The target was the abasic site processing protein from Alphaproteobacteria.

Target sequence: MCGRFAVTLPPAAMAQLFRAAPANDLPPVPNYNVCPTTQIHVVQEAEGRRLVAMRWGFIPHWYKTPGDGPLLINARAETIAEKPAFRVASRARRCLIPAAGFYEWTKDAAGNRLPWYISRSDGDPLVMAGVWQDWEHDGATLRTCAIVTCGANTPMTRIHHRMPVVLETRDWGKWLGEEGHGAATLMVPAPDAALRFHRVATTVNSNRASGPELIDEVIETP

Starting binder sequence: DLKVKDLKTPEDVEEYIASYGSPFHNNLLRFIKKKREKKGRPFTLDEVVITVGEYLILAGDDNKDLLEILEKFGYEIINDKVIKTR

Folding the sequences together gives this model.
């Protein structure tokens, strides 16, 4: 489902927002076209909150190479606790994935892919629930993550039947495991009014596209 | 540009997937290639479509365009299995 997003908040501002200690190897910002398999910004709890980079593409421990099986960029909330790839991570390795907003596609009657940019109605950062796992190979460690998804709320259904789990500030601690049990209750769609969305140019259909214009609204004529 | 409605052959399906140029779609093409190599013969259209469905199950992903391919050729994902329904 969620396969592209934008990040515009500078790393120092992210660190301040999450009260997280930043790593020194964070990906550059802004990035208006964050793609799977790249390093992305992640907040994890490991003796305090840390802002780190992880590969977007969760690697189960049994993969012999990163390409050994399907690319796992999303984890479905409905099955995350039972699926072998995710069940331990869903309990012990939850993380936050900050974004400015994400992209999703509709199709017109002719079958053309039409991109939408989805962001918070209040303009604040869109913080997605994630899970992560270290994948160890030949004495090296690769940190990997996936975005947790759920069923779409009513407005989002006009675009797609799935959406990322969006976390409110008050829920970050519970998702990170700082506040005891109950993280499973957070894997629900955002309230109907929480998100806004607009059409953007088809330029972003290319995974090589870049630049701030990618999130500019376009007016679609029938 | 290939659209789902125009897909007729195994090659059409793979070309359609390739047109996205994304790491996700490139990984799917590699998955199809590995399955085909294990069979030791060319895939039928149904085998390609079933393999796409198997990938979506394992990836836990509801990619709309890939699900549309399944629907075009009469397949659904039901209880983590690719089922022919038409």

All structures and binding outcomes described here were computed, not measured.

The first mutant carried Val4Asn, at a binder loop residue that only grazed target Lys107. Predicted affinity was lower, so the starting design remained the parent. Asn4 made no stable contact, and binder Tyr20 lost its packing against target Arg113, suggesting an indirect effect.

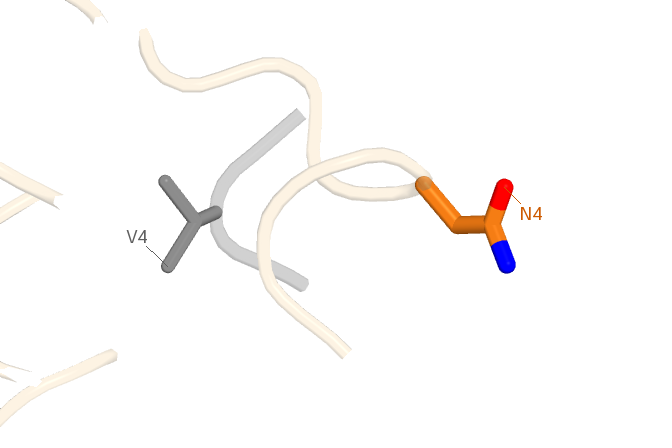
Val4Asn, with the old binder laid onto the new pose, the old side chain gray and the new one orange; target residues, otherwise blue, are too distant to be drawn. Only one of the repeated predictions is pictured each time, with dashes for its possible hydrogen bonds; the text follows the consensus of the predictions, so the two can differ.

Lys3Arg and Asp61Phe changed two binder loops. Lys3 had hydrogen-bonded to target Asn112, while Asp61 had lightly touched target Met1, Ile73 and Asn74. Predicted affinity was essentially unchanged, and the parent was kept. Arg3 bonded instead to the backbone of target Ala110, and Phe61 lay against Met1 and Ile73. The mutations may have been neutral or offset each other.

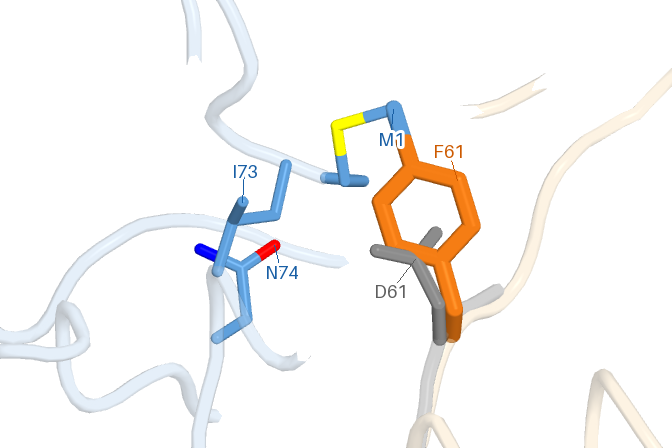
Asp61Phe with target Met1, Ile73 and Asn74.

Asn27Trp replaced a residue in binder helix 2 that hydrogen-bonded to the target backbone at Gly69 and Leu71 and rested against Pro70 and Leu71. The mutant was predicted to bind far worse and was dropped. It could not be placed reliably on the target, probably because the bulky indole could not reproduce the small amide's two bonds.

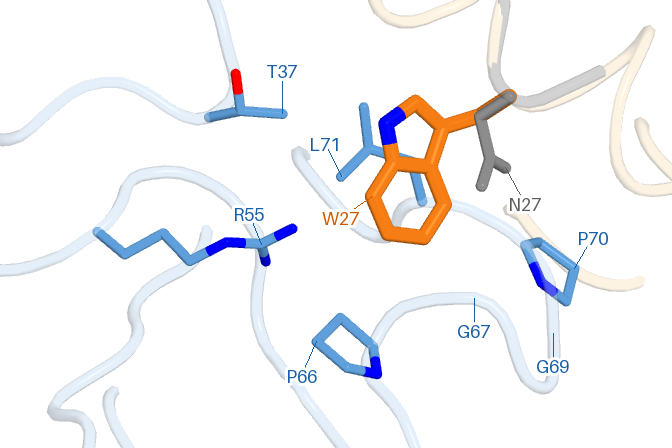
Asn27Trp with nearby target residues, including Gly69, Pro70 and Leu71.

Val4Glu was paired with Asp62Gln. Binder Val4 had skimmed target Lys107, whereas binder loop residue Asp62 had formed salt bridges with target Arg76 and Arg162 and packed against His161 and Arg162. The pair was expected to hurt binding greatly and was discarded. No dependable bound structure emerged. Removing a negative charge beside two arginines was a plausible cause, although Asp62Gln was not tested alone.

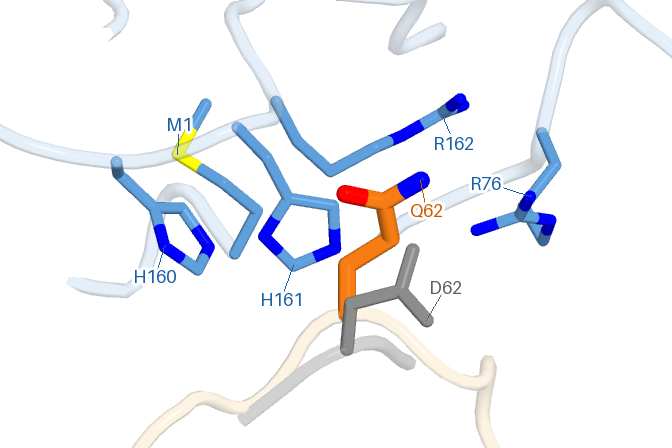
Asp62Gln laid onto the parent's pose, near target Arg76, His161 and Arg162.

The next mutant combined Tyr20Phe in helix 1 with Leu67Ile in helix 4. Tyr20 had leaned on target Arg113, and Leu67 had no persistent target contact. Predicted affinity was higher, and this mutant became the parent. Phe20 still met Arg113, suggesting that the hydroxyl was dispensable, and Ile67 gained no partner. The contacts did not explain the improvement.

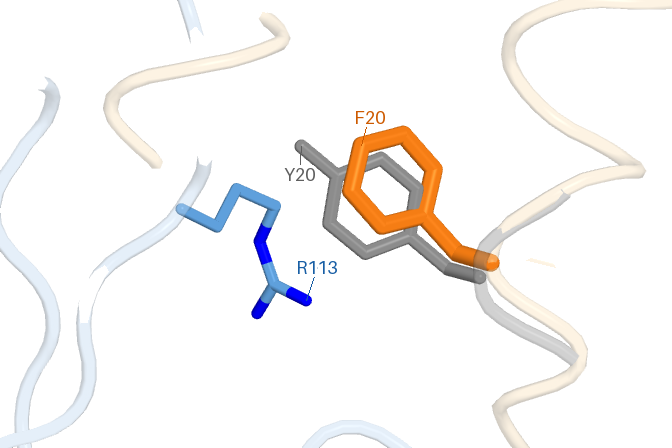
Tyr20Phe beside target Arg113.

Glu68Tyr altered a helix 4 residue that formed a salt bridge with target Lys107. This mutant was expected to be a much weaker binder and was set aside. Tyr68 hardly reached Lys107, and binder Lys3 lost its hydrogen bond to target Asn112. A neutral ring apparently could not substitute for the charge pair.

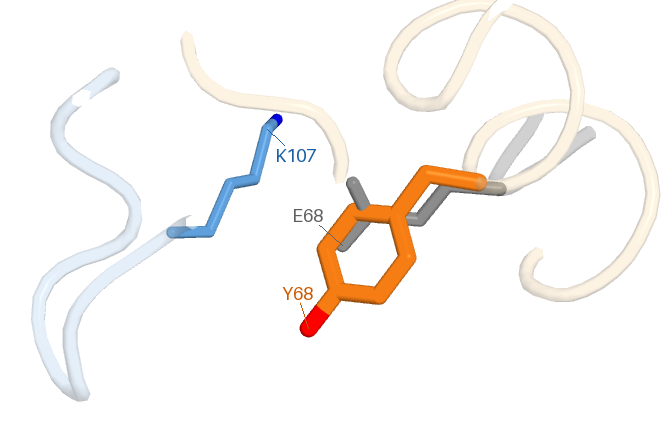
Glu68Tyr beside target Lys107.

Gly21Asp added a side chain to a binder loop residue whose backbone hydrogen-bonded to target Asn207. The mutation was expected to help and was carried forward. Asp21 preserved the backbone bond and added a salt bridge with target Arg208, the likely source of the gain.

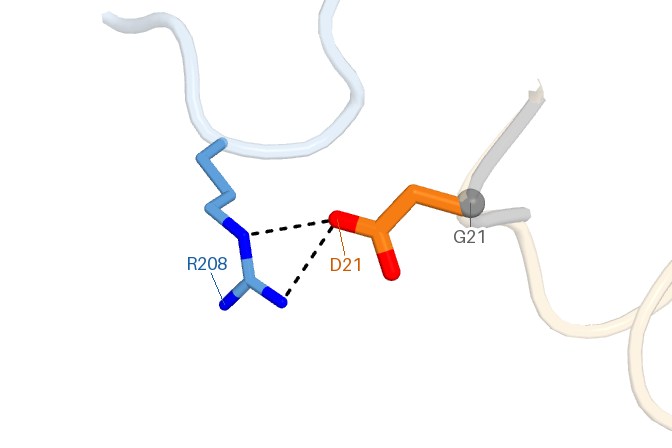
Gly21Asp beside target Arg208.

Asn27Leu put a hydrophobic side chain of similar size in place of the amide bonded to target Gly69 and Leu71. Predicted affinity was much lower, and the parent stood. Leu27 touched target Gly67 and Leu71 but made neither hydrogen bond. Binder Phe31 also lost its packing with target Pro70, and binder Asp62 its salt bridge with target Arg162. Matching asparagine's size without its polarity seemed insufficient.

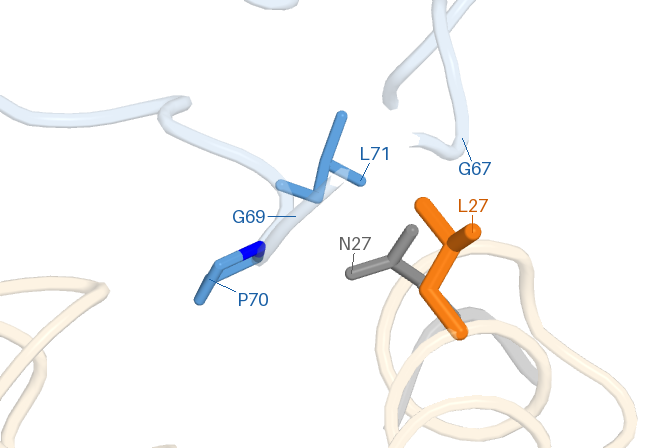
Asn27Leu with target Gly67, Gly69, Pro70 and Leu71.

Asp12Glu and Leu58Glu were introduced together. Asp12, in helix 1, had no lasting target contact, and Leu58, in helix 3, sat against target Pro70. The mutant was predicted to bind about as well as the parent and was not adopted. Glu12 remained without a partner, while Glu58 still met Pro70, perhaps through the nonpolar stem of its side chain.

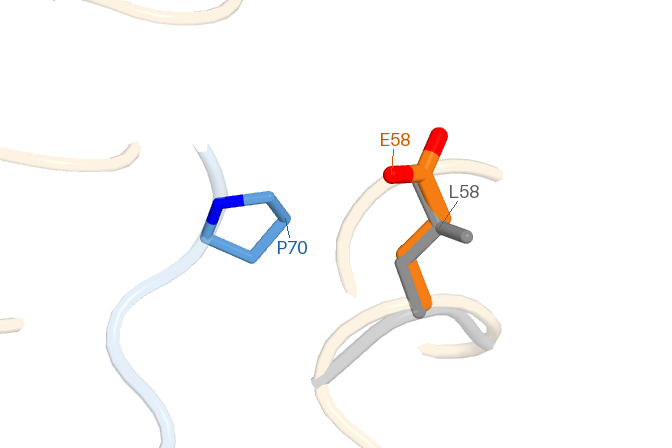
Leu58Glu beside target Pro70.

Gly60Ile and Asp80His both fell in binder loops, where Gly60 had brushed target Arg76 and Asp80 had formed a salt bridge with target Lys83. Together they were expected to hurt, and neither was kept. Ile60 packed against target Arg76, Lys83 and Phe86, but His80 scarcely contacted Lys83. The lost salt bridge may have outweighed the added packing.

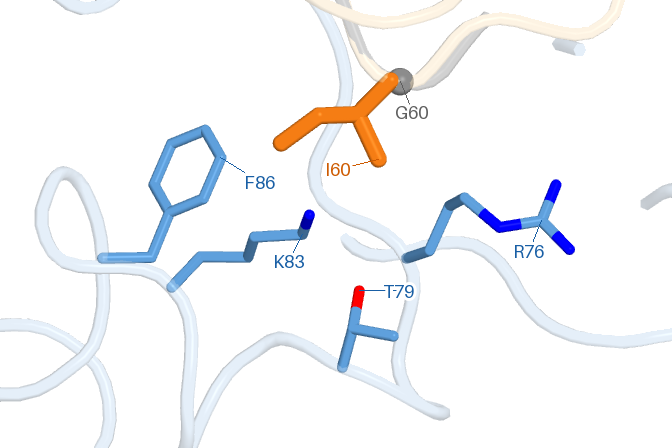
Gly60Ile with target Arg76, Thr79, Lys83 and Phe86.

Another mutant joined Lys3Gln with Gly60Trp. In the parent, Lys3 touched target Gly111 and hydrogen-bonded to Asn112, while Gly60 lay just within reach of target Arg76. The mutant was predicted to bind worse, leaving the parent in place. Gln3 retained the Gly111 contact but bonded to the backbone of target Ala110, and Trp60 spread across target Leu72, Arg76, Lys83 and Phe86. Binder Lys34 lost a hydrogen bond to the backbone of target Gly67. The large ring may have shifted the binder, although the two mutations were not separated.

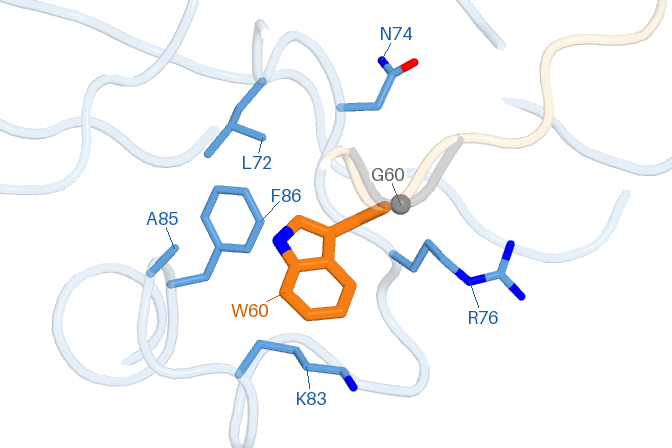
Gly60Trp among target residues including Leu72, Arg76, Lys83 and Phe86.

Tyr16Glu accompanied Asn27Tyr. Tyr16, in helix 1, had made marginal contact with target Lys107, and Asn27 had held the target backbone at Gly69 and Leu71. A weaker binder was predicted, and the parent was retained. Glu16 had no stable contact, while Tyr27 hydrogen-bonded to target Arg55 and lay against Pro66, Gly67 and Leu71. Binder Lys3 lost both its contacts, and binder Tyr55 its bond to the target Leu71 backbone. The new contacts probably did not repay these losses, though either mutation could have contributed.

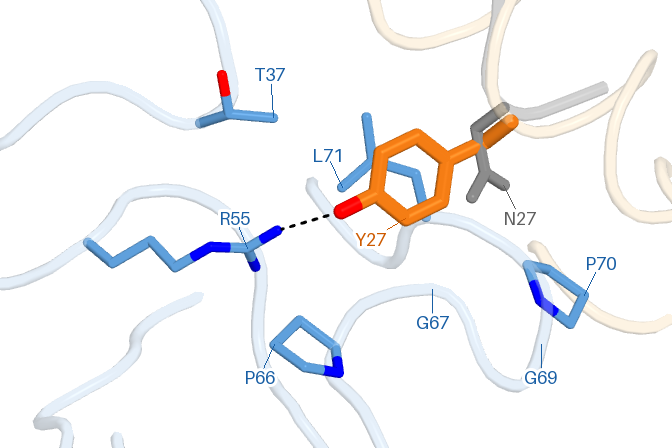
Asn27Tyr with target residues including Arg55, Pro66, Gly67 and Leu71.

Tyr55Phe removed the hydroxyl from a helix 3 residue that packed against target Pro70 and hydrogen-bonded to the Leu71 backbone. Predicted affinity was lower, so tyrosine stayed. Phe55 maintained the packing alone, which pointed to the missing hydrogen bond as the cause.

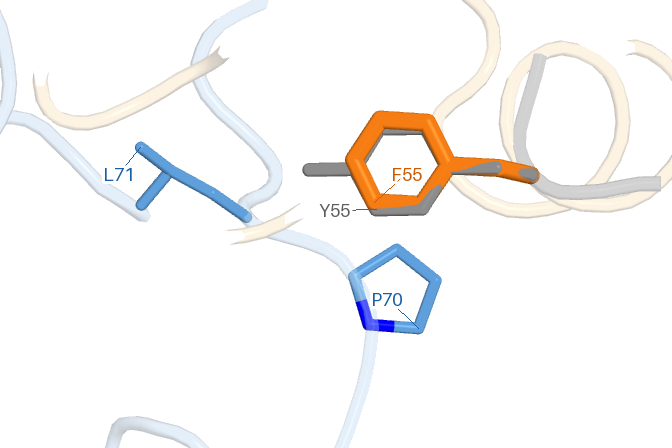
Tyr55Phe with target Pro70 and Leu71.

Asp61Ile and Asp80Trp made two acidic loop positions hydrophobic. In the current parent, Asp61 touched target Met1 and bonded to its backbone, and Asp80 paired with target Lys83. The mutant was predicted to bind far worse and was not kept. Its placement on the target was uncertain, but the loss of two polar anchors was a reasonable explanation.

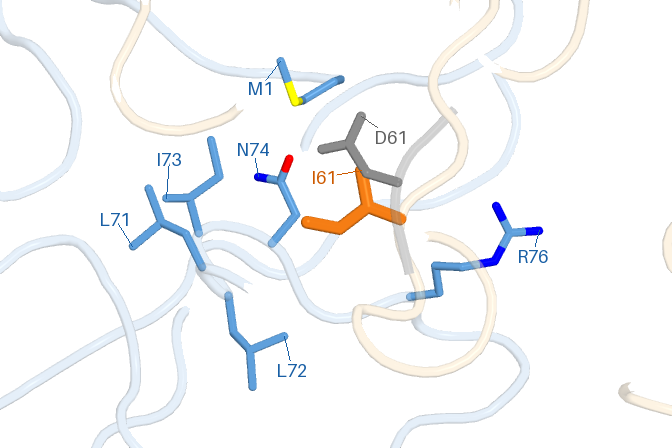
Asp61Ile with target residues including Met1, Ile73 and Asn74.

Gly60His and Asp61Asn changed adjacent binder residues, the first of which had grazed target Arg76 while the second bonded to target Met1. This mutant was expected to be a stronger binder and replaced the parent. His60 packed against target Lys83 and Phe86. Asn61 still touched Met1 but now hydrogen-bonded to target Asn74. Either the moderate-sized ring or the new bond could have supplied the benefit.

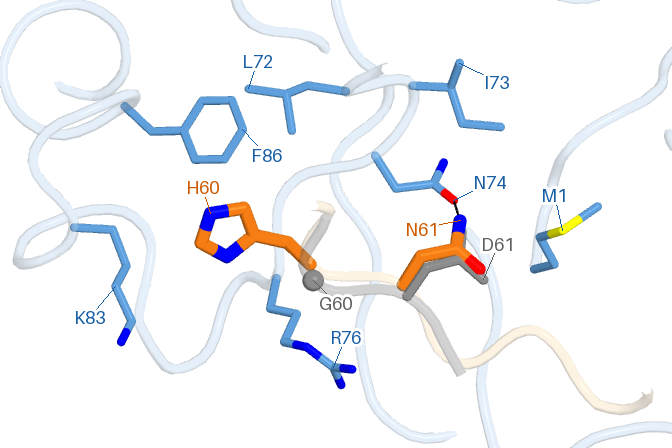
Gly60His and Asp61Asn with target residues including Met1, Asn74, Lys83 and Phe86.

That mutant was the best design overall. It carried Tyr20Phe, Gly21Asp, Gly60His, Asp61Asn and Leu67Ile, had a confidently modelled interface, and was predicted to bind far better than the starting binder.

Final sequence: DLKVKDLKTPEDVEEYIASFDSPFHNNLLRFIKKKREKKGRPFTLDEVVITVGEYLILAHNDNKDLIEILEKFGYEIINDKVIKTR

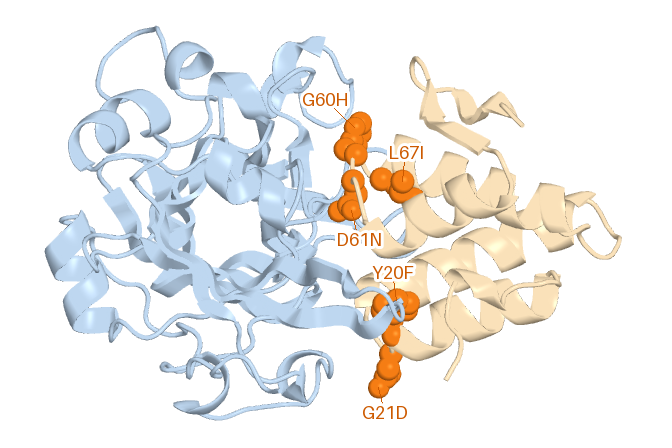
The final complex, with the target pale blue, the binder pale orange and the side chains that differ from the start as orange spheres.

Overall, the predictions favored a binder that hydrogen-bonded to the target's Gly69–Leu71 backbone through a small amide at position 27 and a tyrosine hydroxyl at 55, with binder Phe24, Phe31 and Leu58 packing alongside. They also favored acidic side chains facing the target's basic ones: binder Asp21 with Arg208, Asp62 with Arg76 and Arg162, Glu68 with Lys107, and Asp80 with Lys83. Support for Asp62 and Asp80 came only from double mutants, as did that for phenylalanine at binder position 20, histidine at 60 and asparagine at 61. The predictions argued against hydrophobic or aromatic replacements for Asn27, removal of the Tyr55 hydroxyl and loss of the salt-bridging acids, and, less certainly, against replacing Val4 with a polar residue or placing isoleucine or tryptophan at 60.